The target is a NO VEIN domain-containing protein from Micromonospora, possibly a single domain of it: MDPARRRKVEDAAQDRLMAYFRDRGWIVRDVRFGNPYDAIATKNGRTLWLEAKGTETKGAAVIVSRREVQWAREHVGDCVLGILSDVVFAPDGEVDPASGKFRVFTWNPDGGALSARDFDFTPAENDRQD

The starting binder is an antibody Fv with heavy and light variable domains: VH: EVQLVESGGGVVQPGGSLRLSCVASGFTFSNNAMNWVRQAPGKGLEWVAFVNFKGDMKYYAESVRGRFTISRDDSKNTVFLQMDSLRPEDTAIYYCAKNYIDEVLGPVLDLLDHWGQGTLVTVSS VL: QSALTQPASVSGSPGQSITISCTGTTSDGVRIRNASWYQQHPGKAPKAIIFDVSKRPSGISNRFSGSKFGNTASLTISGLQAEDEADYYCAASVRKDSMLFGGGTKVTVL

Predicted starting complex, target first:
């Protein structure tokens, strides 16, 4: 997949999730770099951690990292998952800002289904045969 | 006050290795993410690597991925950069830097408010 | 060849205002959402002056201000002084796993 195209889809999802909370009176900061979440929303002393996922597909499932799952498990009830699916590109190569179906969920890894994608494997020294 | 002191730079042949250290003081090291940023002679800044405060999230610039490894030892207030398979284009001053912590907003991971003096790495035959 | 494009140089006279631009390359998918700015005097480490587009960390003069329009962040230095002569770099986090610096702008005070 083209990295630039993927970034544009991710940015569209981020924009929609941040706008969704700003329109509802939250102060929202983009904090994507270095965090297992994408944004922080604050209102009346309440803090929510926001995770945005964008896709050109129907978005029946999204990819989450181990660290994103861990963070959500440690902050039950305070994490939000926003999914922007069916994202469409305009002829100029930019995301059509009117495109996509936006859905907002409580981010609760244990309320849904997680499937393993990849593993890091460290062999036991006792299993060495050479 | 806040101090970051890099060491471990030097002259090395292409294909060689170096390990940089950065010793921190004057702030709570375990609350901060740490970064390495380099600057080739007469050139601009290039972000190189990041490690979060727990040490379990690490990111690298594409130019160094697979060759450089960042790590931290909170008991020594030290962040490291292991540099393997060095190339002439890795020649630069290497800075370590900490993230800003705002009194109201808390940690700001994408702003590097304190930098060390840097340590020079020269890769040449 | 940075994905954040800055002018190579900008000059002004004492007391004037100057503006430095930083534009993300849309064909590479570089969208500036947060921008930060750094000042670097010769032989010195960089110093942070702006974050989150327009916020100043403690101790930074209000002569430094930042803004963003579209995919271009701007740093404005008002009341230009001799000590403002330095290199200025914008930075942006493109994704959660990378940070980019612009190519730098040399500011000359005439």
């Amino acid at each position: 997949m083209d990295p630039a195209r993927r970034r544009k889809v991710e940015d569209a999802a981020q924009d929609r999730l941040m706008a969704y909370f700003r329109d509802r009176g939250w102060i929202v900061r983009d904090v994507r770099f270095g965090n297992p979440y994408d944004a922080i929303a604050t209102k009346n002393g309440r803090t929510l951690w926001l995770e945005a996922k964008g896709t050109e597909t129907k978005g029946a499932a999204v990819i989450v990292s181990r660290r994103e799952v861990q963070w959500a498990r440690e902050h039950v009830g305070d994490c939000v998952l926003g999914i922007l699916s069916d994202v469409v590109f305009a002829p100029d190569g930019e995301v059509d800002p009117a495109s996509g179906k936006f859905r907002v969920f409580t981010w609760n890894p244990d309320g849904g289904a997680l499937s393993a994608r990849d593993f890091d494997f460290t062999p036991a020294e006792n299993d060495r045969q050479d | 006050e806040v101090q970051l002191v890099e060491s471990g730079g030097g002259v090395v042949q292409p294909g060689g290795s170096l390990r940089l250290s950065c010793v921190a003081s004057g702030f709570t090291f375990s609350n901060n993410a740490m970064n390495w940023v380099r600057q080739a002679p007469g050139k601009g800044l290039e972000w190189v690597a990041f490690v979060n405060f727990k040490g379990d999230m690490k990111y690298y610039a594409e130019s160094v991925r697979g060759r450089f490894t960042i790590s931290r030892d909170d008991s020594k207030n030290t962040v490291f950069l292991q540099m393997d398979s060095l190339r002439p284009e890795d020649t630069a001053i290497y800075y370590c830097a900490k993230n800003y912590i705002d009194e109201v907003l808390g940690p700001v991971l994408d702003l590097l408010d304190h930098w060390g003096q840097g340590t020079l790495v020269t890769v040449s035959s | 060849q940075s994905a954040l494009t800055q002018p190579a140089s900008v000059s002004g006279s004492p007391g004037q205002s100057i503006t430095i631009s930083c534009t993300g390359t849309t064909s590479d998918g570089v969208r500036i959402r947060n921008a930060s700015w750094y000042q670097q005097h010769p032989g010195k480490a960089p110093k942070a002056i702006i974050f989150d587009v327009s916020k100043r960390p403690s101790g930074i003069s209000n002569r430094f201000s930042g803004s963003k329009f579209g995919n271009t962040a701007s740093l404005t230095i008002s009341g230009l002084q001799a000590e403002d002569e330095a290199d200025y770099y914008c930075a942006a986090s493109v994704r959660k796993d990378s940070m980019l610096f612009g190519g730098g702008t040399k500011v000359t005070v005439l």

Residues are numbered sequentially along each chain, not by an antibody convention. Binder residues are labelled heavy or light. The structures and binding effects described here are all computed, and none has been measured.

The site centres on a target loop running from Val31 to Tyr37, which offers the aromatic ring of Phe33. Charged target residues surround it: Arg7, Lys8, Asp11 and Asp15 in a helical stretch, Arg29, Asp30, Asp38 and Glu51 on strands, and Arg67 and Glu68 in another helix. Both antibody chains meet the central loop, and the light chain also reaches the early helical stretch. Each trial is compared with the working design, the best one so far.

The first trial puts phenylalanine in place of heavy Asn35 in CDR-H1 and glutamate in place of light Asp28 in CDR-L1. Predicted binding is essentially unchanged. The new ring rests against the target's Phe33, which the asparagine only grazed, but heavy Trp47 and Asp110 lose their hold on that residue, so one contact may simply displace others. Light Glu28 keeps the backbone hydrogen bond to target Arg7. Neither mutation is kept.

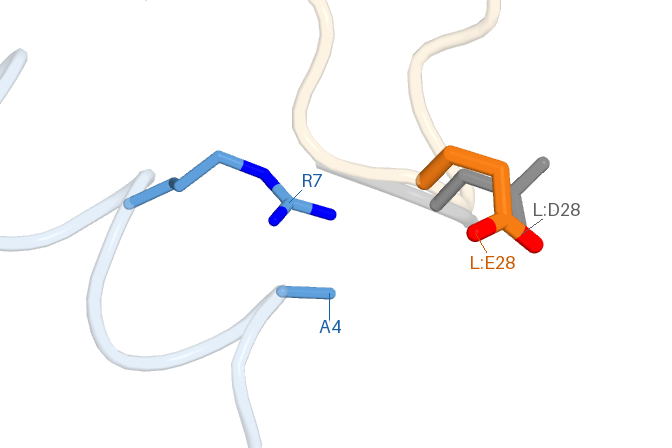
Glutamate in place of light Asp28 near target Ala4 and Arg7, with the old side chain gray, the new one orange and target residues blue. Dashes in these pictures mark polar contacts in a single prediction; the description keeps to bonds found in a majority of the models.

With serine in place of heavy Asp110 in CDR-H3, predicted affinity falls sharply. The aspartate lies against the target's Phe33, while the serine variant yields no reliable model of the complex. The aspartate may help shape the loop around that ring, but there are no new contacts to check this against. It stays.

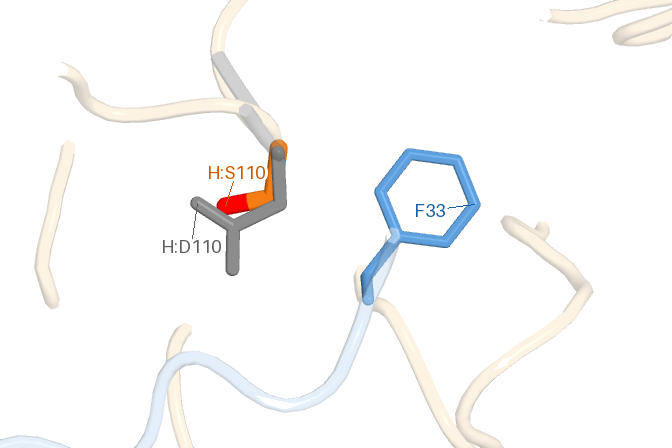
Serine in place of heavy Asp110, beside target Phe33.

Next come lysine in place of light Arg31 in CDR-L1 and glycine in place of light Arg95 in CDR-L3. Computed binding goes up. The lysine retains the salt bridge to target Asp15 but no longer leans on Asp11. Light Arg95 had a salt bridge to target Glu10, yet also lay against Arg7 and near the positive charge of Arg6. Glycine gives all this up and only brushes target Arg32 and Phe33. Relief from repulsion is a plausible explanation, though this trial cannot separate the two mutations. Both enter the working design.

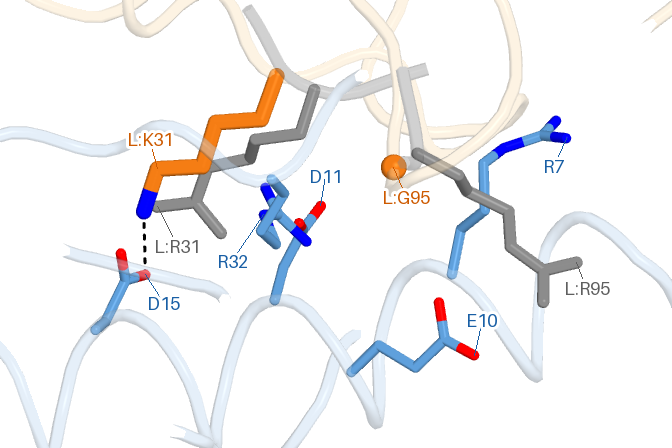
Glycine in place of light Arg95 and lysine in place of light Arg31, with target Arg7, Glu10, Asp11, Asp15 and Arg32.

Aspartate in place of the new light Gly95 leaves predicted binding about level. It forms a salt bridge to target Arg7, which glycine cannot do, but the cost of pulling charged groups away from water may cancel the gain. Avoiding a positive charge here seems to matter more than supplying a negative one. Glycine remains.

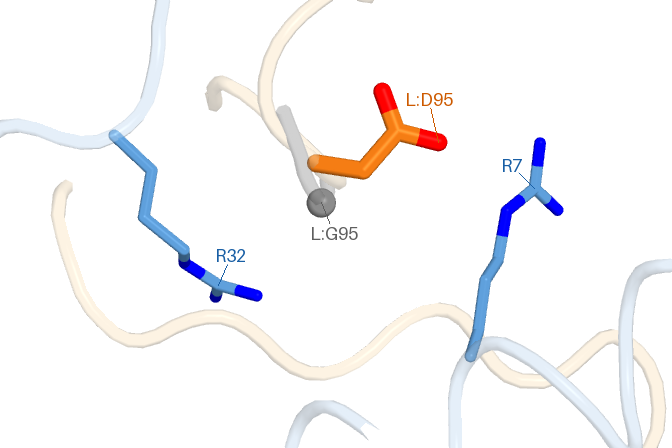
Aspartate in place of light Gly95, with target Arg7 and Arg32.

Tyrosine in place of light Ser27 in CDR-L1 makes no real difference to predicted affinity. The serine has a backbone hydrogen bond to target Lys8, whereas the tyrosine only skims Ala4 and Lys8. The ring finds little to rest on, and the lost bond appears to cost little. The working design keeps serine.

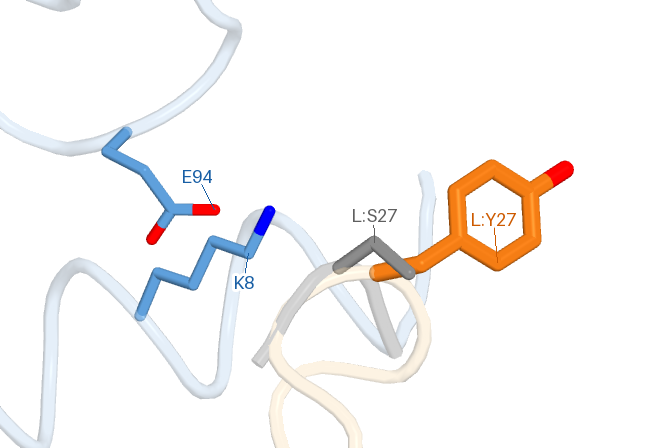
Tyrosine in place of light Ser27, near target Lys8 and Glu94.

Lysine in place of heavy Leu109 in CDR-H3 is predicted to diminish binding. The leucine sits against target Gly34. The lysine does too, and it adds contact with target Asn35 and hydrogen bonds to that residue and the Gly34 backbone. These neutral partners may not repay the cost of partly burying a charge, so a richer set of contacts can still be a poor trade. Leucine is retained.

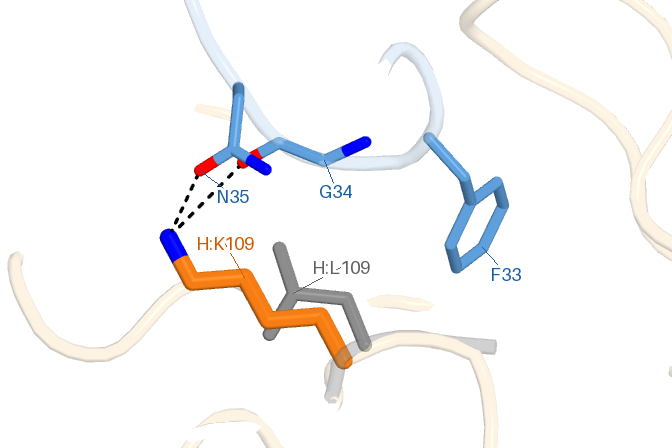
Lysine in place of heavy Leu109, with target Phe33, Gly34 and Asn35.

When isoleucine goes in place of light Ser98 in CDR-L3, predicted binding is improved. Both side chains make only glancing contact with target Phe33. Nearby, light Lys96 gains a hydrogen bond to the backbone of target Asn35 and loses its salt bridge to Glu51, while light Arg33 loosens its grip on target Asp11 and Asp30. These shifts do not clearly explain the gain, which may come from a change in loop shape. The isoleucine is carried forward.

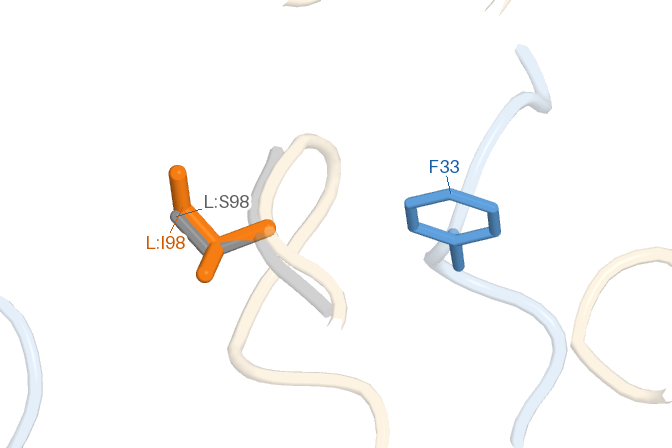
Isoleucine in place of light Ser98, near target Phe33.

With tyrosine in place of light Asn34 in CDR-L1, computed binding goes down. Like the asparagine, it hydrogen-bonds to the backbone of target Asp30, and it also presses on Arg29 and Asp30 and reaches Arg22 with another hydrogen bond. Meanwhile, light Lys96 loses its bond to the target's Asn35 backbone. The bulky ring may nudge the surrounding loops out of their preferred fit, and asparagine stays.

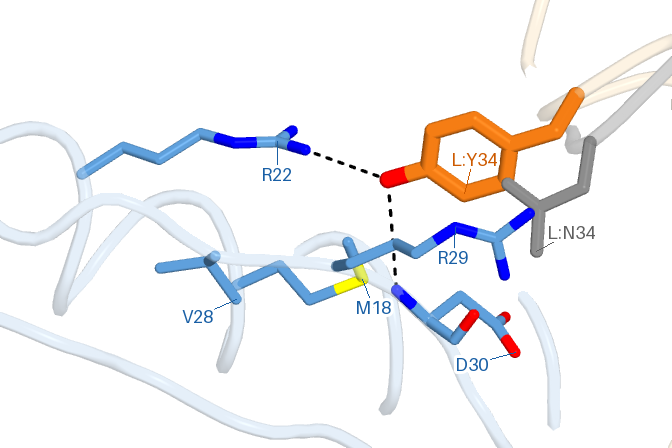
Tyrosine in place of light Asn34, with target Met18, Arg22, Val28, Arg29 and Asp30.

Another trial combines aspartate in place of heavy Met57 in CDR-H2 with histidine in place of light Lys31. Predicted affinity holds roughly steady. The aspartate still touches target Arg67, without forming a salt bridge, and loses the methionine's contact with target Asn35. The histidine swaps the Asp15 salt bridge for contact with target Lys8 and a hydrogen bond to Asp11. Either both mutations are tolerated or their effects cancel, and neither is adopted.

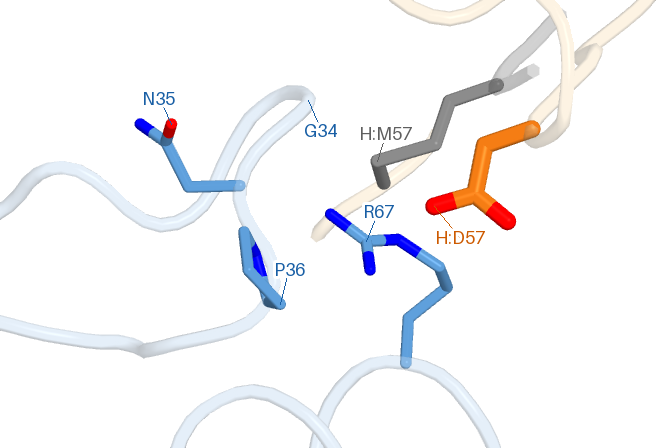
Aspartate in place of heavy Met57, with target Gly34, Asn35, Pro36 and Arg67.

Restoring arginine in place of light Lys31 leaves computed binding much as it was. Either positive side chain makes the salt bridge to target Asp15. This suggests that the earlier paired gain came mainly from replacing light Arg95. The working design continues with lysine.

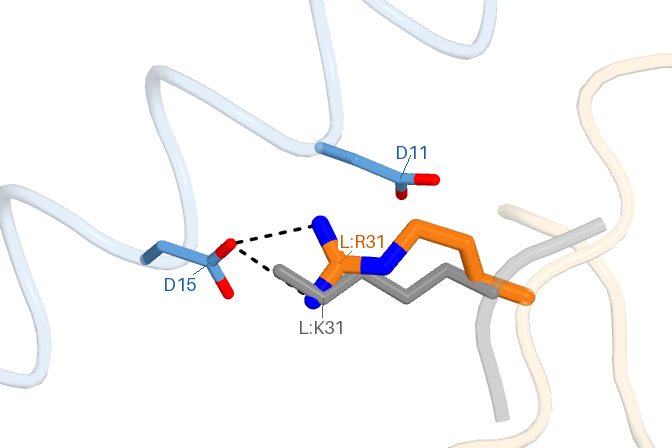
Arginine in place of light Lys31, with target Asp11 and Asp15.

Tyrosine in place of heavy Leu105 in CDR-H3 arrives together with aspartate in place of light Met99 in CDR-L3. Predicted binding is greatly reduced. Beforehand, the leucine rests on target Arg29 and the methionine on Phe33. Afterward, the antibody has no dependable modelled position on the target. A charge beside the Phe33 ring could be costly, as could extra bulk at heavy position 105, but the blame cannot be divided. Both mutations are dropped.

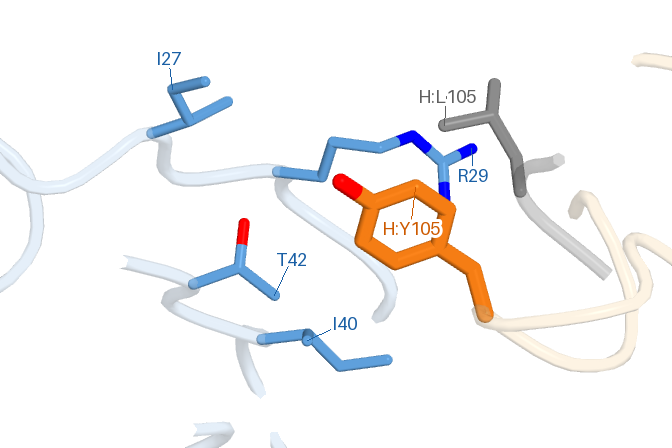
Tyrosine in place of heavy Leu105, with the variant laid onto the earlier design's pose near target Ile27, Arg29, Ile40 and Thr42.

Alanine in place of heavy Pro107 in CDR-H3 is predicted to boost binding. The proline has no lasting contact with the target, and the alanine comes only lightly against its Asn35, Tyr37 and Ile40. The larger changes are around it. Heavy Leu105 moves from target Arg29 to Ile40, heavy Asp102 forms a salt bridge with Arg29, and heavy Tyr59 meets Phe33. Heavy Leu109 leaves target Gly34, and light Arg33 loses its salt bridge to target Asp11. Removing proline's backbone constraint probably lets the loop settle with better-matched partners. Alanine joins the working design.

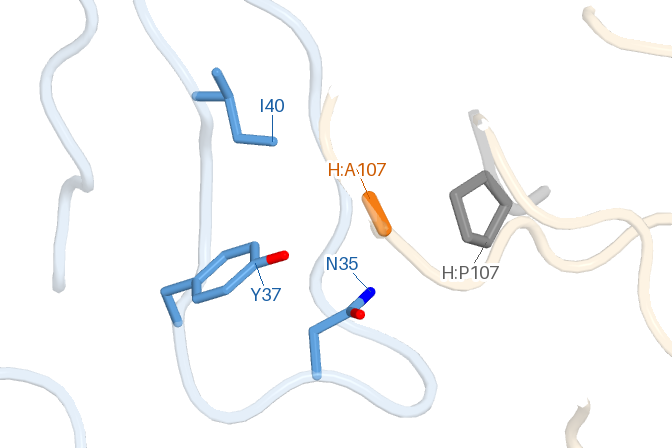
Alanine in place of heavy Pro107, with the old binder laid onto the new pose near target Asn35, Tyr37 and Ile40.

Predicted binding hardly moves with valine in place of heavy Leu105. Both residues lie against target Ile40, and with valine, heavy Ala107 settles onto target Tyr37. Either aliphatic side chain seems to suit this nonpolar spot. Leucine is kept.

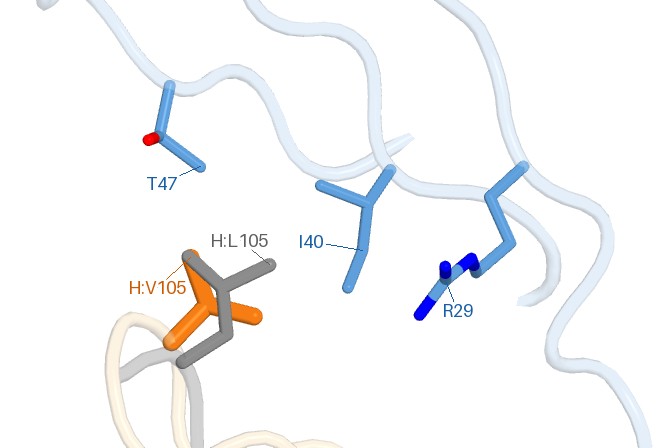
Valine in place of heavy Leu105, with target Arg29, Ile40 and Thr47.

With glutamine in place of light Thr26 and arginine in place of light Gly29, both in CDR-L1, predicted affinity falls. The threonine's faint contacts with target Lys8 and Glu94 disappear. The arginine forms a salt bridge to Glu94 and lies against Lys8, but the glycine's backbone hydrogen bond to target Arg7 is gone. Losing glycine's flexibility or adding positive charge by this basic patch could be responsible, though the glutamine may contribute too. Neither is carried forward.

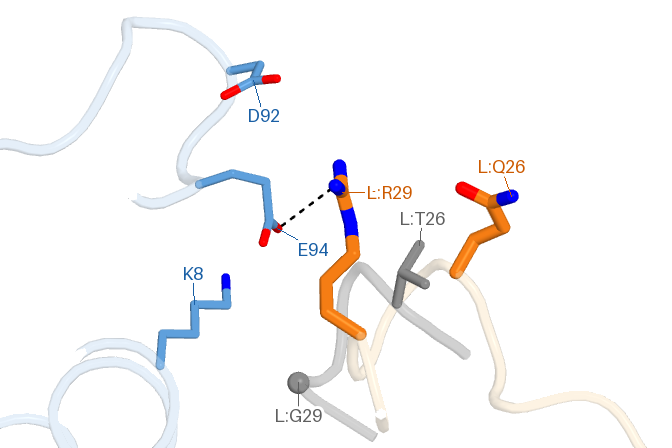
Arginine in place of light Gly29 and glutamine in place of light Thr26, with the old binder laid onto the new pose near target Lys8, Asp92 and Glu94.

The best design overall carries heavy Ala107 and light Lys31, Gly95 and Ile98. Its predicted binding is far stronger than that of the start, and its interface is modelled with confidence.

Its sequence is: VH: EVQLVESGGGVVQPGGSLRLSCVASGFTFSNNAMNWVRQAPGKGLEWVAFVNFKGDMKYYAESVRGRFTISRDDSKNTVFLQMDSLRPEDTAIYYCAKNYIDEVLGAVLDLLDHWGQGTLVTVSS VL: QSALTQPASVSGSPGQSITISCTGTTSDGVKIRNASWYQQHPGKAPKAIIFDVSKRPSGISNRFSGSKFGNTASLTISGLQAEDEADYYCAASVGKDIMLFGGGTKVTVL

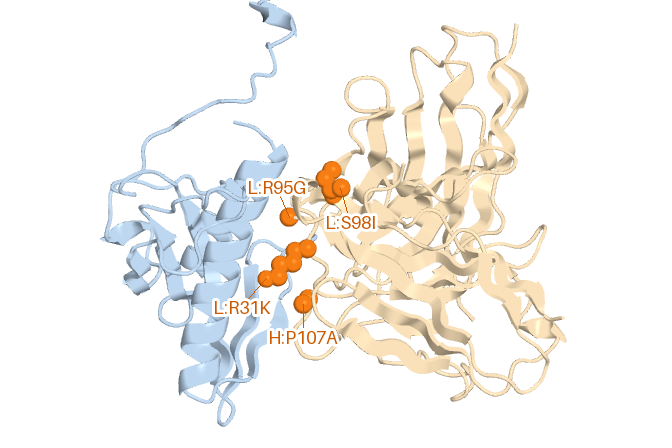
The whole final complex, with the target pale blue, the binder pale orange and the side chains that differ from the start as orange spheres.

The predictions favor a binder that encloses the target's Phe33, here with aromatic heavy Phe50 and Tyr59, nonpolar light Met99, small light Ser93, and heavy Asp110, which serine fails to replace. Around this centre, they favor matched charges. Light Lys96 faces target Asp38, Glu51 and Glu68, light Arg33 faces Asp30, and lysine or arginine at light 31 faces Asp15. Acidic heavy Asp102 and Asp56 meet target Arg29 and Arg66. An aliphatic residue at heavy 105 suits target Ile40, and CDR-L1 holds Arg7 and Lys8 through backbone hydrogen bonds.

Loop shape appears to matter as well, with alanine preferred to proline at heavy 107 and isoleucine to serine at light 98. The predictions argue against lysine at heavy 109, a bulky ring at light 34 and, more tentatively, added positive charge beside target Arg6, Arg7 and Lys8. On this target, an extra salt bridge or hydrogen bond is not enough on its own to raise predicted binding.